Mutational analysis of a minibinder designed against a bacterial Rieske domain-containing protein

Target, a bacterial Rieske domain-containing protein: MSQRIKMCQVNELPAGRVVEKRIMARRVAVFNDRGTFYAIESDCKHMKASLAAGEVAEGVVTCRWHQWKYDLRTGECLGRPGMRLRTYPVEIVDDTIILVV

Starting minibinder, 92 residues: DPYAGLGIIERLKIAFLKWVDNNPEIDNVKIILNILIINILEKIEDAKDPKDIRKLKLLLKKTKKVLKKSGGMSVKRLKKIMTKEFDKVAAQ

Predicted complex (target, then binder):
Amino acid sequence: MSQRIKMCQVNELPAGRVVEKRIMARRVAVFNDRGTFYAIESDCKHMKASLAAGEVAEGVVTCRWHQWKYDLRTGECLGRPGMRLRTYPVEIVDDTIILVV
Amino acid sequence: DPYAGLGIIERLKIAFLKWVDNNPEIDNVKIILNILIINILEKIEDAKDPKDIRKLKLLLKKTKKVLKKSGGMSVKRLKKIMTKEFDKVAAQ
Repeated sequence: MSQRIKMCQVNELPAGRVVEKRIMARRVAVFNDRGTFYAIESDCKHMKASLAAGEVAEGVVTCRWHQWKYDLRTGECLGRPGMRLRTYPVEIVDDTIILVV
Repeated sequence: DPYAGLGIIERLKIAFLKWVDNNPEIDNVKIILNILIINILEKIEDAKDPKDIRKLKLLLKKTKKVLKKSGGMSVKRLKKIMTKEFDKVAAQ
């Protein structure tokens, strides 16, 4: 059974910004990349650095510690097949960004 | 790391209790238990150690039983019950 968690208002997350929440044992971040919202687990697979502190460009987030790159749509680590972060649906309801877990 | 010597069940217990305390606006016990079940399932999917997988599956079973009996339960009661269940599984 899926659950819906309010992350923030749309106007709090302009392009290039990120919101991160811990949901029990998971950190999940929502990225605004050029007007599209993507939700992925934010612990980098390498050393669990937060991807919320990473650089976002053209659908890719780059971990700030060791520059591992992840596709925001798929969670896949670029150049490392099989290293995939969990992704989550995002819904927008009355200008509220909702994470579906 | 204050959690460095703790196993996967103890770490999840701490994460659960802190999250419940930090999110008081979410006070529906069935919602809280469903989020915990989702977290457990994600941990099972990611786990590599068979001992961890066995403990997580046991915790999942116990958590689903609590969910079935959760009608009318307060968050305070949920925390007490789940603390006992986490501790039982961690001792396995």

The site combined a hydrophobic patch, formed by target Ile23, Met24 and Ala25, with a charged region around target Arg26 and Arg86. Binder helices 1 and 2 both lay against Met24. Helix 2 also met target strand residues Gln3, Ile5 and Val101, and presented its own Glu42, Glu45 and Asp46 to the arginines. All structures and binding effects were computed, and none was measured experimentally. Each variant was made by mutating the best binder available at that point, termed the parent, and was compared with it.

(1) The variant carried leucine in place of Phe16, a helix 1 residue that rested against target Met24. Predicted binding was essentially unchanged, and the parent was retained. Leu16 kept the methionine contact, suggesting that an aliphatic side chain could serve here about as well as an aromatic ring.

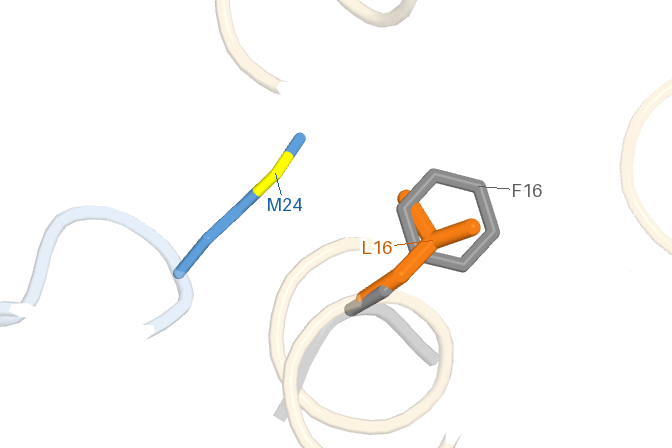
Leucine in place of Phe16 beside target Met24, with the old side chain in gray, the new one in orange and the target residue in blue. Throughout, dashed lines are the polar contacts of just the one model drawn; the text counts only contacts that most of the models share.

(2) Aspartate was introduced in place of Glu42 on helix 2. The glutamate had lain against target Arg26 and Arg86, with a salt bridge to Arg26 and hydrogen bonds to Arg26 and Tyr88. Computed binding went down sharply. Asp42 formed salt bridges with both arginines but lost the hydrogen bonds, and binder Asp46 lost its bridge to Arg86. Since the charge was conserved, the longer reach of glutamate probably mattered.

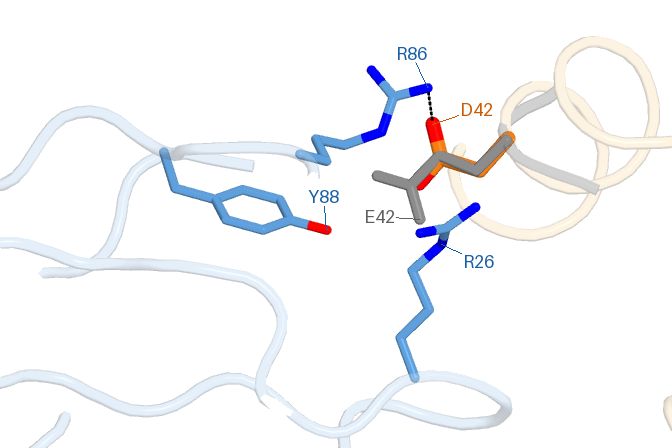
Aspartate in place of Glu42, with target Arg26, Arg86 and Tyr88.

(3) Alanine was tested in place of Glu45, a helix 2 residue that formed a salt bridge with target Arg86. The mutation made little difference to predicted binding and was not kept. Ala45 only grazed the arginine. The bridge thus appeared dispensable, perhaps because binder Glu42 and Asp46 also engaged Arg86.

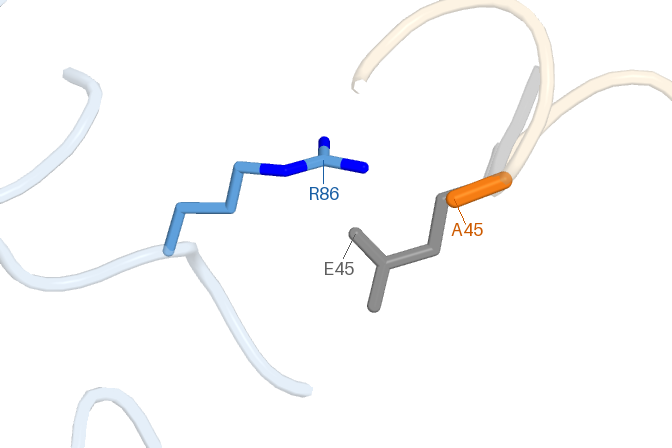
Alanine in place of Glu45, with target Arg86.

(4) This variant had aspartate in place of Glu45, shortening the same partner of target Arg86. Computed binding stayed about level, and the parent stood. Asp45 preserved the salt bridge, so side-chain length seemed much less important here than at position 42.

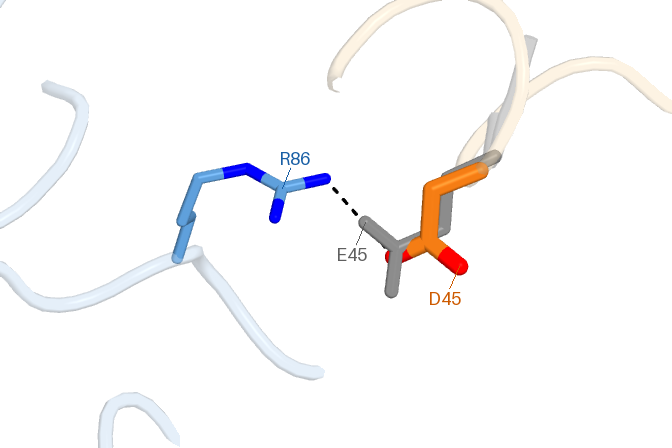
Aspartate in place of Glu45, with target Arg86.

(5) Methionine in place of Leu12 on helix 1 was combined with aspartate in place of Asn34 on helix 2. Leu12 had brushed target Ala25, and Asn34 had rested on target Gln3. Predicted binding was greatly reduced. The binder could not be placed reliably on the target, so no contacts were available to explain the loss, and neither mutation could be singled out.

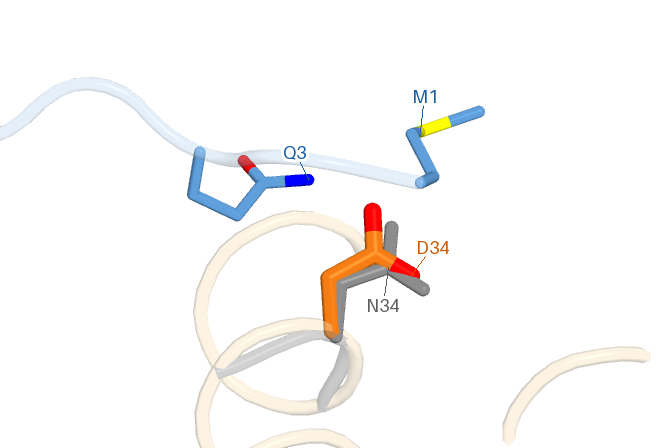
Aspartate in place of Asn34 near target Met1 and Gln3, with the variant superimposed on the parent's pose.

(6) Glutamine was introduced in place of Asp46, which bridged from helix 2 to target Arg26 and Arg86 while lying near the like-charged target Glu41. Computed binding fell steeply, and no dependable binding geometry emerged. Losing the attraction to the arginines probably outweighed any relief of repulsion from Glu41.

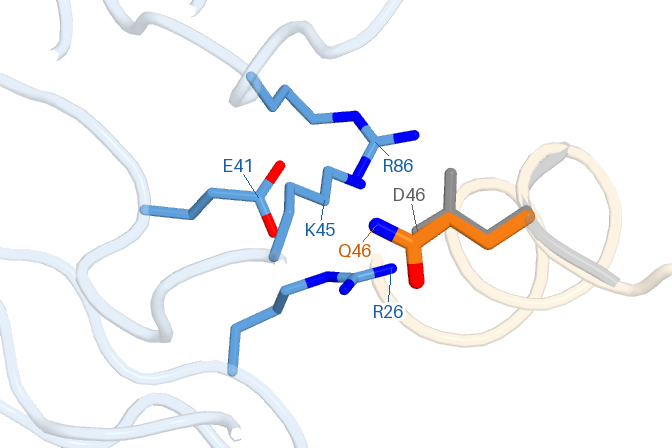
Glutamine in place of Asp46, overlaid on the parent's pose, with target Arg26, Glu41, Lys45 and Arg86.

(7) The variant combined histidine in place of Phe16 with leucine in place of Glu42. The phenylalanine had contacted target Met24, and the glutamate target Arg26, Arg86 and Tyr88. The pair was predicted to diminish binding severely, leaving the binder's position uncertain. A polar group facing methionine and a nonpolar one facing arginines were both plausible causes, which this variant did not separate.

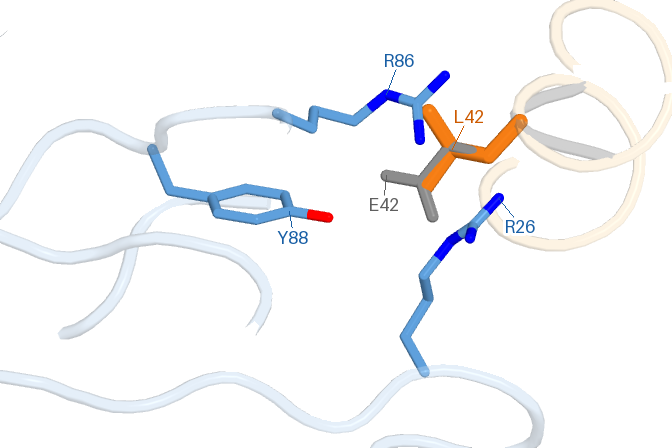
Leucine in place of Glu42, overlaid on the parent's pose, with target Arg26, Arg86 and Tyr88.

(8) Histidine in place of Phe16, the neighbor of target Met24, was examined alone. Predicted binding was greatly reduced. The binder adopted a different pose, in which His16 had no consistent partner on the target. Given that leucine had been tolerated, the position appeared to need hydrophobic character more than a ring.

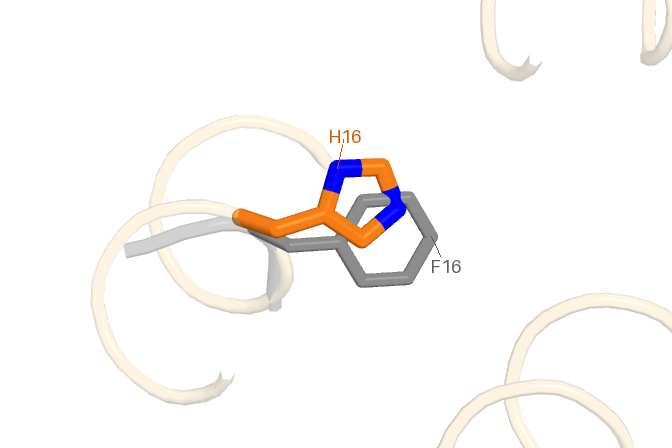
Histidine in place of Phe16, with the parent binder superimposed on the variant's pose.

(9) Lysine in place of Arg11 on helix 1 was paired with glutamine in place of Ile31 on helix 2. Arg11 had made no persistent target contact, and Ile31 had only skimmed target Gln3. Predicted binding was improved, and this variant became the parent. Lys11 remained unengaged, whereas Gln31 formed a hydrogen bond to the backbone of target Arg4. An amide suits the exposed backbone of a strand, making this the likelier source of the gain, although the mutations were not tested separately.

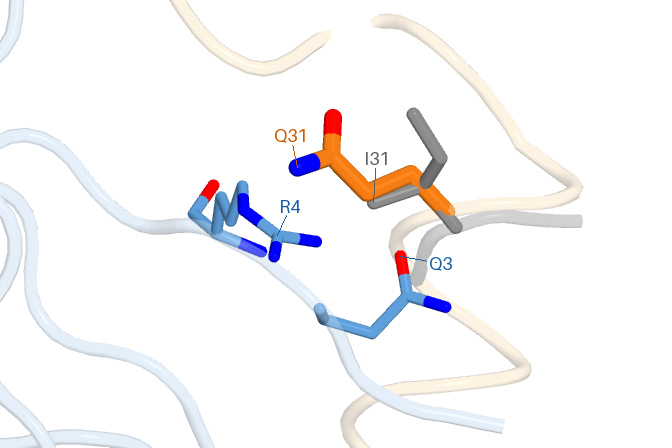
Glutamine in place of Ile31, with target Gln3 and Arg4.

(10) Leucine was introduced in place of Lys43, a helix 2 residue in marginal contact with target Ala25 and Arg26. Computed binding went up, and the mutation was carried forward with Lys11 and Gln31. Leu43 settled against Ala25, while binder Ala15 lost its contact with that residue. The gain may have come from adding nonpolar packing while removing a positive charge near Arg26.

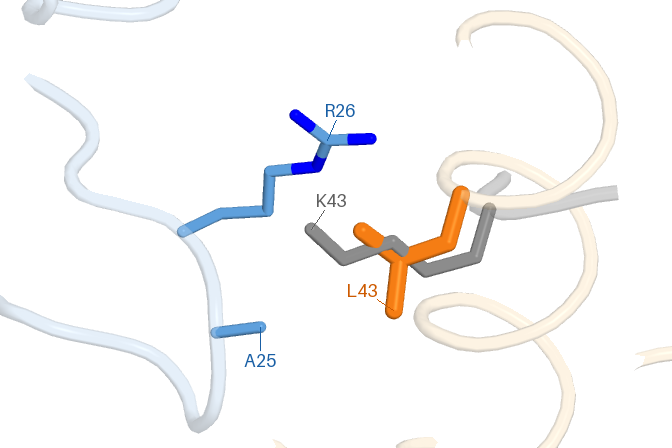
Leucine in place of Lys43, with target Ala25 and Arg26.

(11) Helix 1 received phenylalanine in place of Trp19 and glutamate in place of Asp21. Trp19 had lain against target Ile23 and Met24 and hydrogen-bonded to the backbone of target Arg22; Asp21 had no regular target partner. Predicted binding was about the same, and neither mutation was kept. Phe19 preserved the packing without the hydrogen bond, and Glu21 stayed unengaged. That bond seemed expendable, though a new hydrogen bond from binder Asn23 to target Lys21 and a salt bridge from binder Glu42 to target Arg86 may have compensated.

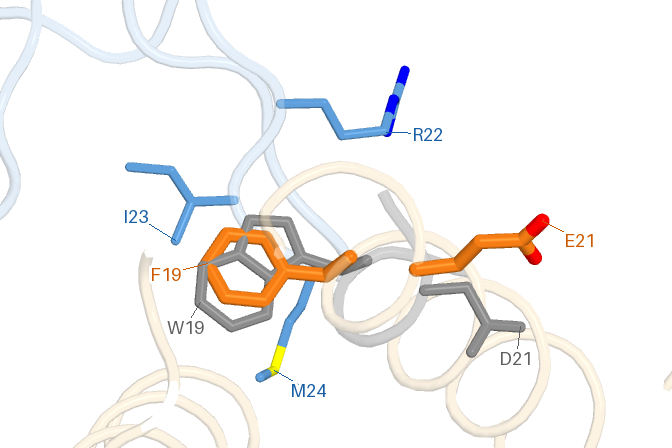
Phenylalanine in place of Trp19 and glutamate in place of Asp21, with target Arg22, Ile23 and Met24.

(12) Helix 2 received leucine in place of Ile32, which grazed target Met24, and tyrosine in place of Leu43, which rested on target Ala25. A large drop in computed binding followed. Leu32 remained peripheral, while Tyr43 contacted target Ala25 and Arg26 and hydrogen-bonded to the Ala25 backbone. Binder Ala15 shifted from Met24 to Ala25. The contacts did not readily explain the loss; the bulky tyrosine may have disturbed the fit, but its effect was not isolated.

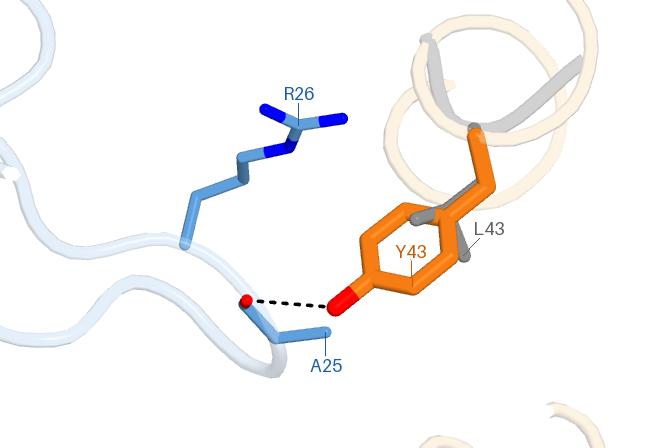
Tyrosine in place of Leu43, with target Ala25 and Arg26.

(13) Leucine in place of Phe16 was tested in the current parent, where the phenylalanine still met target Met24. No appreciable change in binding was predicted, and Phe16 was retained. Leu16 again lay against the methionine, supporting the inference that either hydrophobic residue fitted.

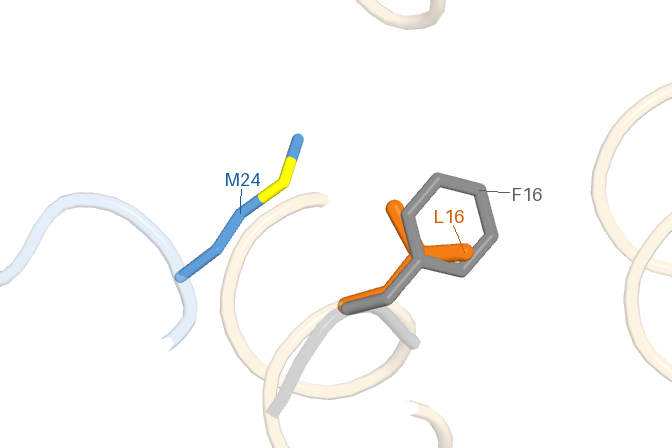
Leucine in place of Phe16, with target Met24.

(14) Histidine in place of Phe16 was combined with glycine in place of Asp46, altering the contact with target Met24 and the salt bridges to target Arg26 and Arg86, respectively. Computed binding went far down, and the complex could not be modelled with confidence. Histidine alone had caused a large loss in the starting design, so the contribution of glycine remained unknown.

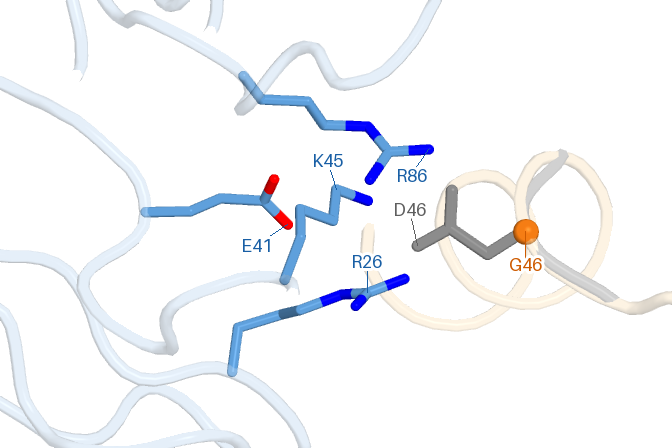
Glycine in place of Asp46, overlaid on the parent's pose, with target Arg26, Glu41, Lys45 and Arg86.

(15) The variant carried arginine in place of Glu45, a salt-bridge partner of target Arg86. Predicted binding was reduced. Arg45 brought a positive charge close to that arginine. Because alanine and aspartate had both been tolerated, repulsion was a likelier explanation than the missing bridge.

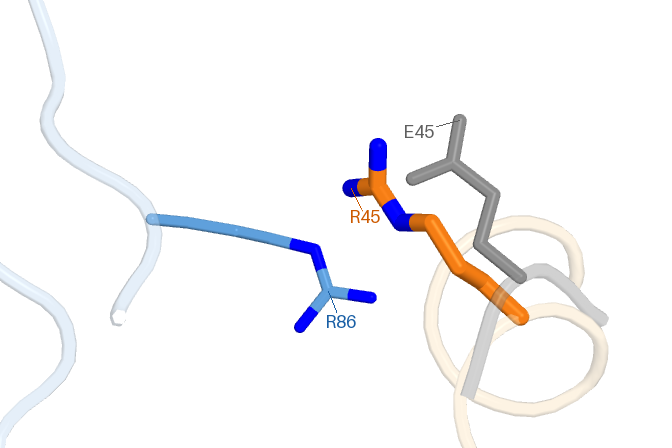
Arginine in place of Glu45, with target Arg86.

(16) Glycine in place of Leu12 accompanied phenylalanine in place of Leu36. Leu12 had lightly touched target Ala25, while Leu36 reached from helix 2 to target Met24. Together they were predicted to diminish binding. Gly12 made no lasting contact, Phe36 stayed on Met24, and binder Ala15 and Asn39 gained contacts with Ala25. Glycine may have destabilized helix 1, or the larger ring may have fitted poorly; the contacts did not settle the cause.

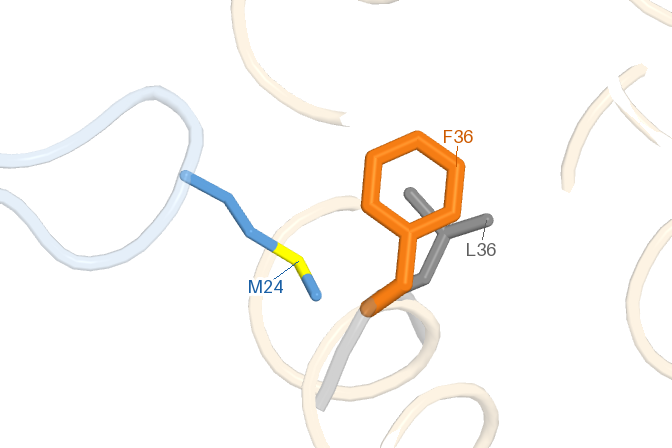
Phenylalanine in place of Leu36, with target Met24.

(17) Leucine was introduced in place of Trp19, which covered target Ile23 and Met24 and bonded to the Arg22 backbone. Predicted binding was greatly reduced. Leu19 reached only Met24, and binder Asn39 lost its hydrogen bond to the Ile23 backbone while gaining contact with Met24. Comparison with the phenylalanine in variant 11 suggested that an aromatic surface broad enough to span Ile23 and Met24 was the important feature.

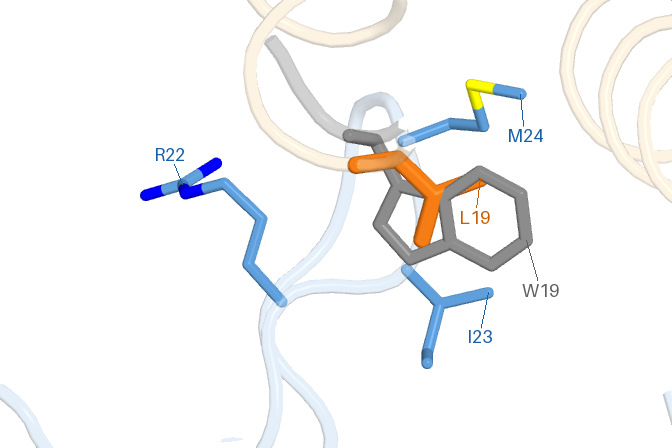
Leucine in place of Trp19, with target Arg22, Ile23 and Met24.

(18) Tyrosine was tested in place of Asp46, which paired with target Arg26 and Arg86 near target Glu41. Computed binding went down, and the parent was retained. Tyr46 lay against Arg26 and hydrogen-bonded to Glu41, while binder Glu42 rearranged its contacts with the arginines. These interactions may explain why the loss was milder than with glutamine in the starting design, but they apparently did not replace the aspartate's salt bridges.

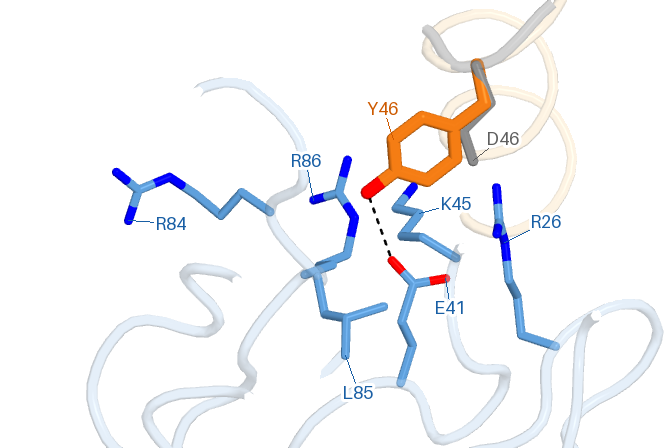
Tyrosine in place of Asp46, with target Arg26, Glu41, Lys45, Arg84, Leu85 and Arg86.

The best design overall was variant 10, with lysine in place of Arg11, glutamine in place of Ile31 and leucine in place of Lys43. Its predicted binding was greatly improved over the starting design, and its interface was modelled with confidence.

Final design: DPYAGLGIIEKLKIAFLKWVDNNPEIDNVKQILNILIINILELIEDAKDPKDIRKLKLLLKKTKKVLKKSGGMSVKRLKKIMTKEFDKVAAQ

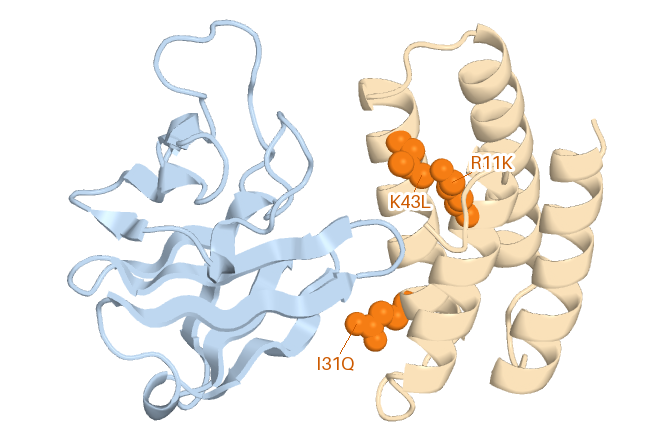
The whole final complex, with the target in pale blue, the binder in pale orange and the side chains that differ from the start as orange spheres.

The predictions favored a binder that surrounded target Met24 with nonpolar side chains, supplied by Ala15, Phe16, Trp19, Ile35 and Leu36. Position 16 accepted phenylalanine or leucine, whereas position 19 appeared to need an aromatic ring. Leucine at 43 suited the adjacent target Ala25. Binder amides bonded to the target backbone, Gln31 at Arg4 and Asn39 at Ile23 and Ala25, although Gln31 arrived with another mutation and Asn39 was never varied.

Opposite target Arg26 and Arg86, the predictions favored glutamate at binder position 42, long enough to reach target Tyr88, and aspartate at 46. Position 45 could be acidic or alanine. The choices to avoid, by the same predictions, were histidine at 16, leucine at 19, a shortened acid at 42, a positive charge at 43 or 45, a neutral residue at 46 and, less certainly, a bulky aromatic at 43.